# Recognizing an exposed strand on a DUF6916 protein

An exposed β-strand poses a mixed chemical problem, because its backbone offers hydrogen bonds while its side chains can change character within a few residues. At this site on a DUF6916 domain-containing protein from Ensifer, a nonpolar run of valine, proline and alanine leads directly into arginine, aspartate and lysine. The binder facing it is a nanobody.

Target sequence: MELLTLQNFAGCVGQAFDLSLGESTVPLTLAEASPGTTQILPGMRRAPFSLVFRSSSAIVLPQQIYRLRNASLGALEIFLVPVARDKQGIVYQAVFN

Starting nanobody: QVQLVETGGGLVQTGGSLRLSCKASGRTSDIETNGWFRQAPGKERDFVAKIIIIFGITTYADSVKGRFTISRDNASNMVYLLMNNLKPEDTAVYYCAASEDFNLFNNGEDFFDYWGQGTQVTVSS

The predicted pose of the binder on its target:
């Protein structure tokens, strides 16, 4: 149970993260991994960061924890928030503290 | 295509209230965000408020928070801007706007695809 950091995800920008929905899979692409605005402080387990994922699906998923699978990082549970829809699809944000 | 028509503008005294209405017609089922903008003489068109329909989330410019309320009646495709405690600096042409998209963080006019013709609001001292 290793704590993932910004650097783990930064190496995966451009890669697919397959989101499980029962029997179906929705591929997300990790579009961005960015440091948070706060430096790591005493008591924090890691520096804050955020991720941006994109889906080309027309379906807007509600905010919740989803199971994702990435070839490099394996299985993950990530809280995703739908923050935008544009012509290229749906944009989700994940914030890690 | 979507057409937007504003009504409810007019002259009001400082401290007064107005409610603007915006009727949407055409392909309204594709609209996901409604907004209000305003343009004072000689100034850029500024964001006032928006509502993201799927989430019911509202966003306001700092200058109008606590005084203005955006709302939507989904059954009638009506969008409202209730303006309380009006000030002379609220004097402007108010525009209803709509987008087929949503974005929690983008309040720019370039985000909106459809625009009404505007309605004048004049706040006298």
């Amino acid at each position: 149970m290793e704590l993932l950091t910004l650097q783990n995800f930064a190496g995966c920008v451009g890669q697919a993260f397959d989101l499980s929905l029962g029997e179906s899979t929705v591929p997300l692409t990790l579009a961005e991994a960015s440091p948070g605005t706060t430096q790591i402080l005493p008591g924090m387990r890691r520096a804050p960061f955020s991720l941006v994922f994109r889906s080309s699906s027309a379906i807007v998923l509600p905010q919740q924890i989803y199971r994702l699978r990435n070839a490099s990082l394996g299985a993950l549970e990530i809280f995703l928030v739908p923050v935008a829809r544009d012509k290229q699809g749906i944009v989700y944000q994940a914030v890690f503290n | 295509q979507v057409q937007l028509v504003e009504t409810g503008g007019g002259l009001v005294q400082t401290g007064g209230s107005l409610r603007l209405s915006c009727k949407a017609s055409g392909r309204t089922s594709d609209i996901e965000t409604n907004g209000w903008f305003r343009q004072a003489p000689g100034k850029e068109r500024d964001f006032v408020a928006k509502i993201i329909i799927i989430f019911g989330i509202t966003t306001y410019a700092d200058s109008v928070k606590g005084r203005f309320t955006i709302s939507r009646d989904n059954a009638s495709n009506m969008v409202y801007l209730l303006m309380n405690n009006l000030k002379p600096e609220d004097t402007a042409v108010y525009y209803c706007a709509a987008s087929e998209d949503f974005n929690l963080f983008n309040n720019g006019e370039d985000f909106f695809d459809y625009w009404g013709q505007g309605t004048q609001v004049t706040v006298s001292s």

All structures and binding effects here are computed, not measured, and may be mistaken. Numbering is sequential along each chain and follows no antibody scheme. Target residues are labelled as such, and all others belong to the nanobody.

In the starting design, the first running best, CDR3 lies along the strand, with backbone hydrogen bonds from F102 to target R85 and from L104 to target V83. I54 and F55 of CDR2 meet target V60 in a nearby loop. Salt bridges join E32 of CDR1 to target R85, and D101 of CDR3 to target K87.

## CDR3 along the strand

The first mutant, E100H with F105M, is predicted to impair binding. H100 keeps the backbone hydrogen bond to target R85, but M105 only grazes target V83, where the phenyl ring rested. Loss of that nonpolar contact is the likelier cause.

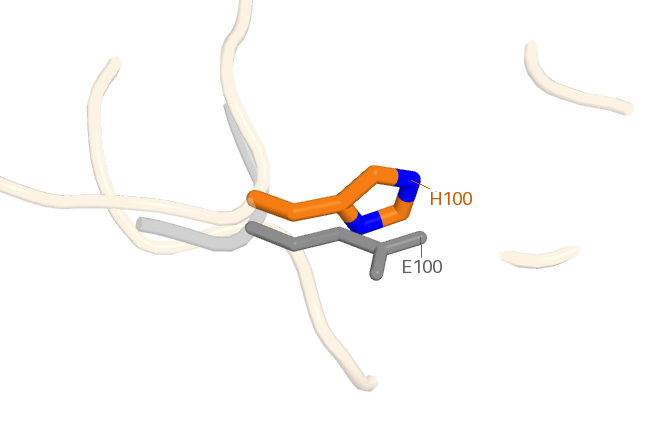
E100H is shown with no target residue near enough to draw; in the close-ups, old side chains are gray, new ones orange and target residues blue. The close-ups each come from a single predicted structure, whose polar contacts are dashed; some don't hold up in repeat predictions, and the text doesn't count them.

N103H with L104F is expected to give a weaker binder. H103 still touches target A84, and F104 keeps leucine's contact and backbone bond with target V83. Elsewhere I54 loses target V60, so the larger side chains may shift the fit.

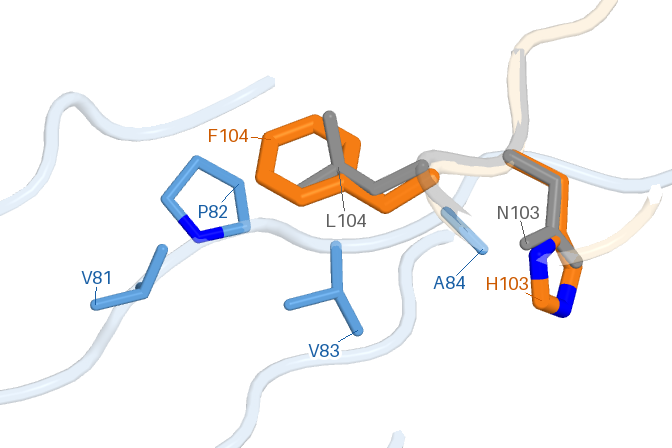
L104F and N103H appear beside target V81, P82, V83 and A84.

Combining F102M and L104W is predicted to be severely damaging. The original F102 touches target V60, V83, A84 and R85, spanning loop and strand. The mutant cannot be placed reliably on the target, so its contacts offer no explanation.

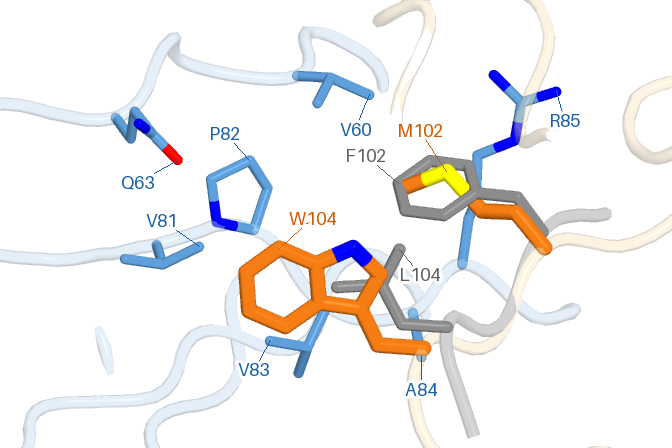
F102M and L104W are shown with target V60, Q63 and V81 through R85.

The triple mutant F55W, D101I and F102L is expected to be a much weaker binder. It alters the ring lying against target V60 and P82, removes the charge paired with target K87, and shrinks residue 102. No dependable complex emerges, and the blame cannot be divided.

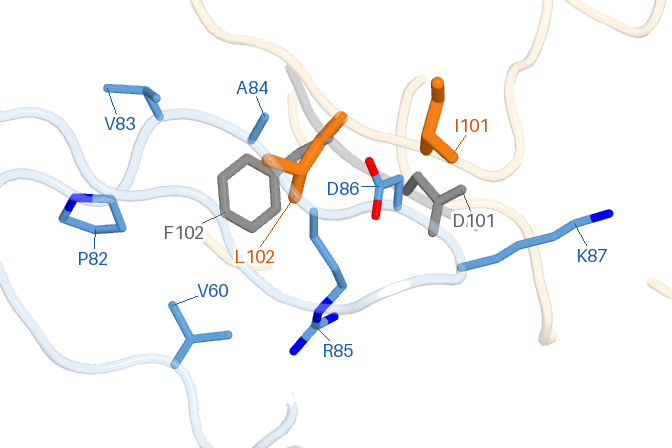
F102L and D101I are shown with target V60 and P82 through K87.

## Around the charged residues

Together, E32W, D101Y and L104Y are predicted to impair binding. W32 touches target V60 and R85, and Y101 lies along target R85, D86 and K87. Y104 extends to target V81 and P82, hydrogen bonding to the proline's backbone. The salt bridges from positions 32 and 101 disappear, however, and the added surface apparently fails to repay a cost somewhere in the set.

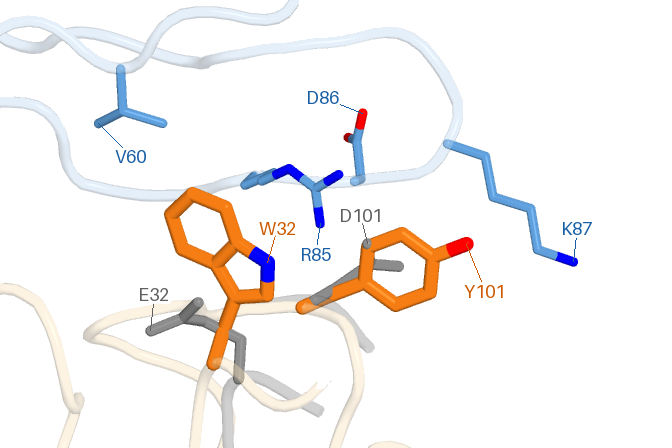
D101Y and E32W appear with target V60, R85, D86 and K87.

D30E, D101L and F102I are predicted to be highly damaging as a group. D30 of CDR1 only brushes target R85, whereas D101 and F102 are closely engaged, making their replacements the likelier culprits. The mutant yields no trustworthy bound structure to check this against.

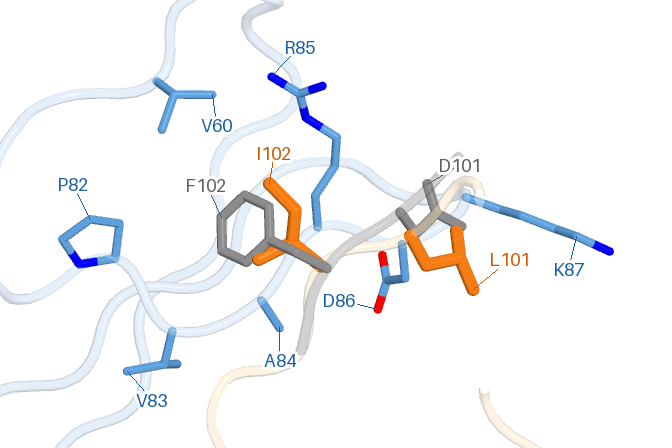
F102I and D101L are drawn beside target V60 and P82 through K87.

A far weaker binder is also expected from F55M with F102Q. Both rings that met target V60 are removed, and the binding geometry becomes uncertain. Every mutant so far that lacks an aromatic residue at 102 behaves this way, suggesting an anchoring role, although each carries other substitutions.

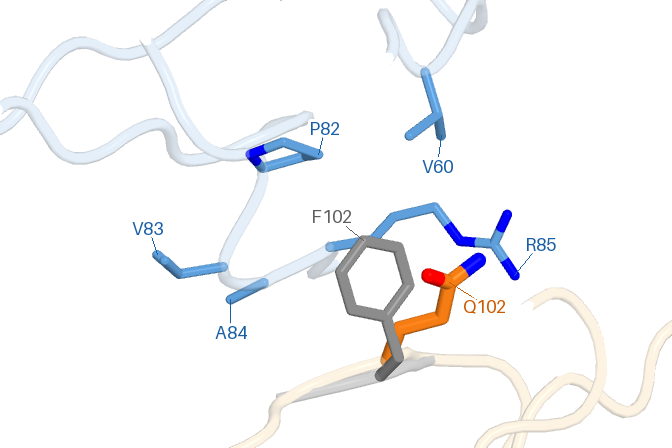
F102Q, laid onto the earlier design's pose, is shown with target V60 and P82 through R85.

E100A alone is predicted to be tolerated, with essentially no change, and is not carried forward. The hydrogen bond to target R85 comes from the backbone of residue 100, so alanine makes it too. The glutamate side chain appears to add little.

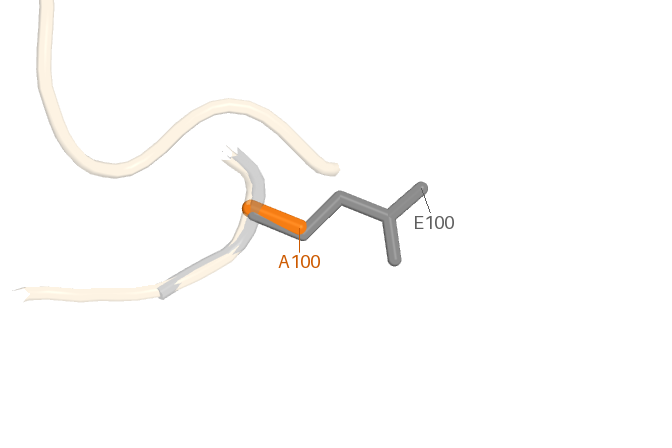
E100A is shown with no target residue close enough to be drawn.

The pair D101N and L104E is predicted to be damaging. N101 still touches target R85 but loses target D86 and the salt bridge to target K87. E104 keeps its backbone bond to target V83 without leucine's packing, as might be expected of a carboxylate facing valine. The bond from E100 to target R85 is also lost.

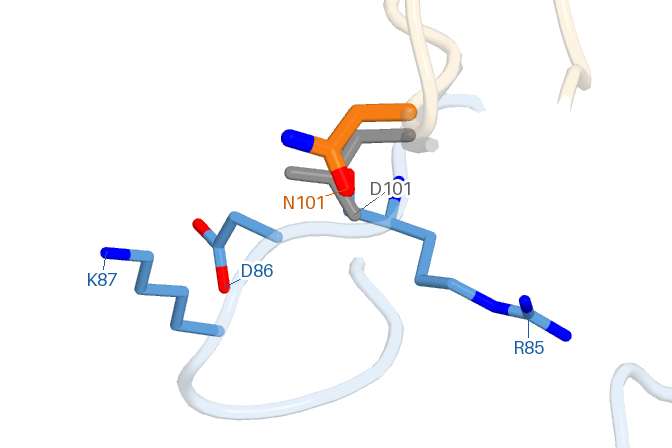
D101N appears beside target R85, D86 and K87.

On its own, D101Y is predicted to improve binding, and this mutant becomes the running best. Tyrosine gives up the salt bridge and lies against target R85, D86 and K87. Arginine and lysine carry their charges on long hydrocarbon stems, which may suit a broad ring better than a small anion. The result also points to E32W, L104Y or both as the liability in the earlier triple mutant.

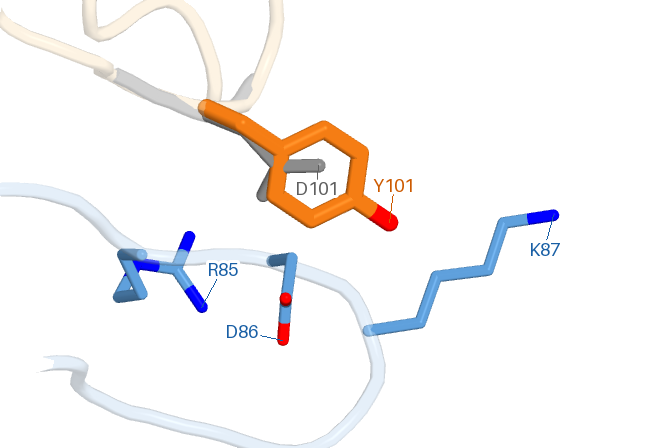
D101Y is shown against target R85, D86 and K87.

## The flanking positions and the central ring

E32D with F105Y is predicted to be advantageous, and both join Y101 in the running best. The shorter D32 retains the salt bridge to target R85, though not glutamate's packing. Y105 stays against target V83 and adds a hydrogen bond to target Q93. That bond is a plausible source of the gain, but neither substitution is tested alone.

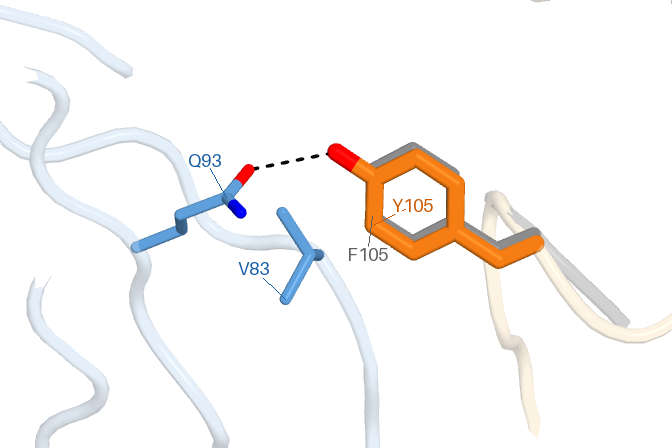
F105Y is drawn with target V83 and Q93.

The single substitution Y105L is expected to make a weaker binder. Leucine holds no lasting contact with the target, giving up both target V83 and the bond to target Q93. Hydrophobicity alone seems insufficient here without the reach of a ring.

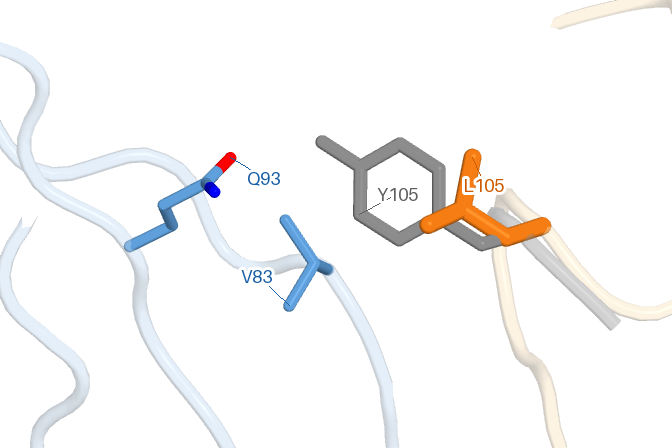
Y105L appears near target V83 and Q93.

D32L with Y105F is predicted to impair binding greatly. L32 touches target R85 but cannot pair with its charge, and F105 keeps target V83 but cannot bond to target Q93. Since F105 merely restores the starting residue, the size of the drop suggests that the acid at 32 matters.

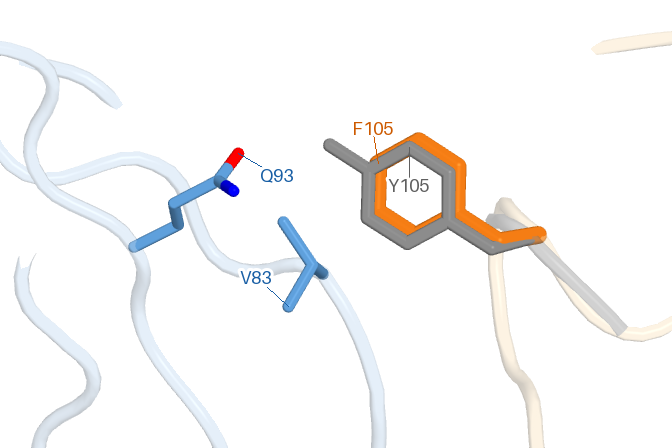
Y105F is shown beside target V83 and Q93.

Reverting Y101D while adding F102W is predicted to be damaging. D101 regains the salt bridge to target K87 but lacks tyrosine's contact with target R85. W102 keeps phenylalanine's contacts and reaches target P82, while F55 loses target V60 and P82. The indole may crowd F55, though the reversion alone could explain the result.

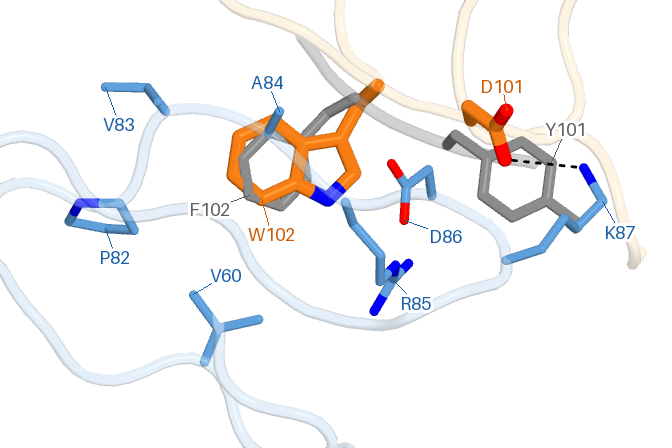
F102W and Y101D appear with target V60 and P82 through K87.

The mutant carrying N103F and Y105I is expected to be a much weaker binder. A bulky ring replaces the small amide beside target A84, and the tyrosine serving target V83 and Q93 is gone. Either could be responsible, as modelling gives no credible arrangement of the complex.

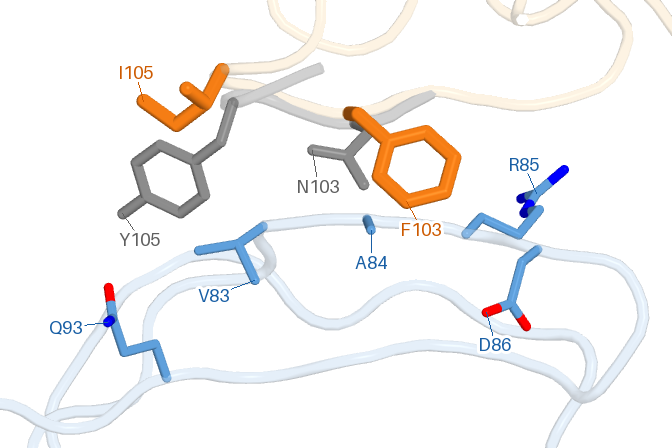
N103F and Y105I are drawn with target V83 through D86 and Q93.

## The valine and proline patch and its neighbours

I57R, L104F and G108S are together predicted to improve binding, and all three enter the running best. F104 keeps the backbone bond to target V83 and spreads across target V81, P82 and V83, although F55 loses target V60. Positions 57 in CDR2 and 108 in CDR3 make no persistent target contact before or after. Wider nonpolar coverage is the apparent explanation, but it seems to depend on context, since F104 gained no such reach alongside N103H. Indirect effects of R57 or S108 remain possible.

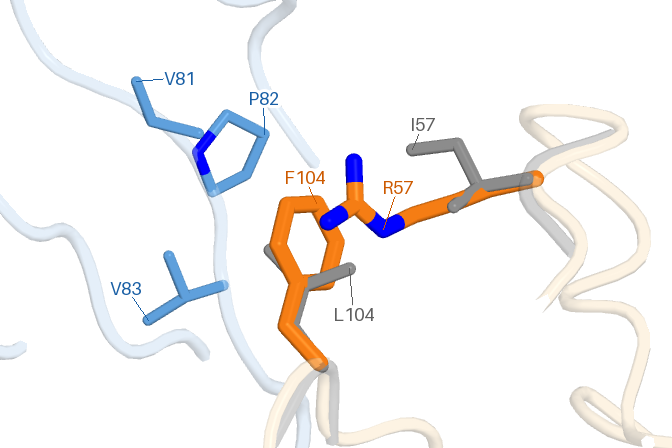
L104F and I57R are shown with target V81, P82 and V83.

The combination of D32Q, Y101L and F104Y is predicted to be severely damaging. Q32 touches target R85 without a salt bridge, and L101 falls short of target K87. Y104 preserves phenylalanine's contacts and F55 regains target V60, so the losses among the charged target residues look more influential.

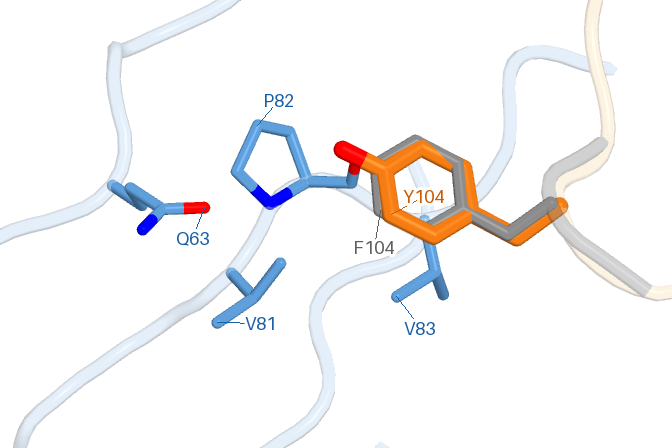
F104Y appears beside target Q63, V81, P82 and V83.

With D32E, Y101S and F102W, the nanobody is expected to be a far weaker binder. E32 maintains the salt bridge to target R85, but the small S101 touches only target D86. W102 again reaches target P82 as F55 loses it, and F104 loses target V81. Reduced coverage at 101 and crowding by the indole may both contribute.

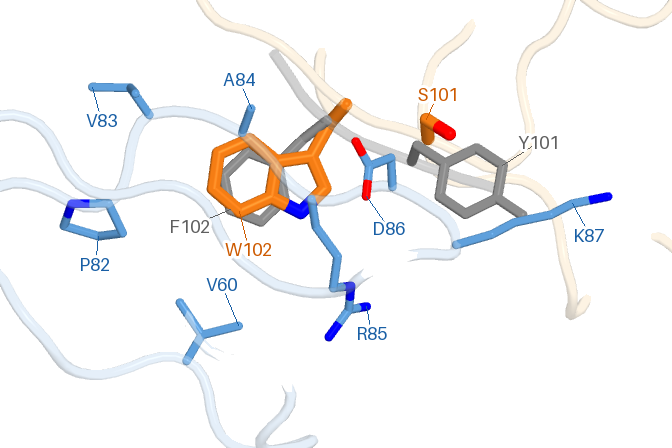
F102W and Y101S are drawn with target V60 and P82 through K87.

## The interface as a whole

The best design overall carries E32D, I57R, D101Y, L104F, F105Y and G108S. It is expected to be a much stronger binder than the starting nanobody, and its interface is modelled with confidence.

Final nanobody: QVQLVETGGGLVQTGGSLRLSCKASGRTSDIDTNGWFRQAPGKERDFVAKIIIIFGRTTYADSVKGRFTISRDNASNMVYLLMNNLKPEDTAVYYCAASEYFNFYNNSEDFFDYWGQGTQVTVSS

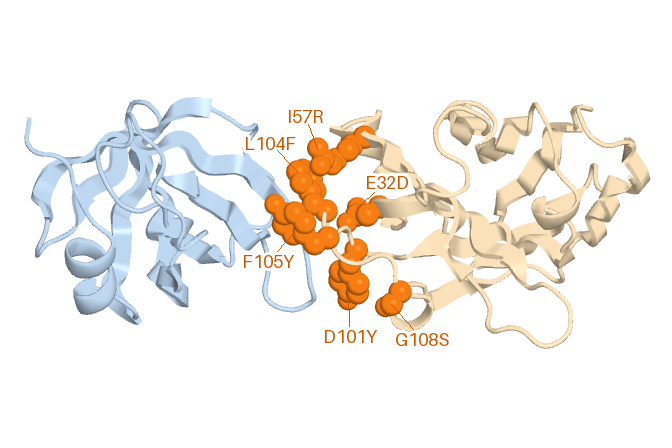
The final complex shows the target in pale blue and the nanobody in pale orange, with side chains that differ from the start as orange spheres.

The predictions favor a CDR3 that pairs its backbone with target V83 and R85 and covers the surrounding side chains with aromatic rings. Phenylalanine at 102 spans target V60 and the strand, while phenylalanine at 104 can cover target V81 through V83. Tyrosine suits position 101, along target R85 through K87, and position 105, where it reaches target Q93. An acid at 32 pairs with target R85, and the nonpolar I54 and F55 meet target V60 and P82 respectively. Position 100 accepts alanine as readily as glutamate.

The predictions disfavor losing the ring at 101, 102 or 105, removing the charge at 32, enlarging 102 or 103, and placing an acid at 104. Most of these warnings rest on combined substitutions, and the cleanest evidence is for tyrosine over aspartate at 101 and tyrosine over leucine at 105.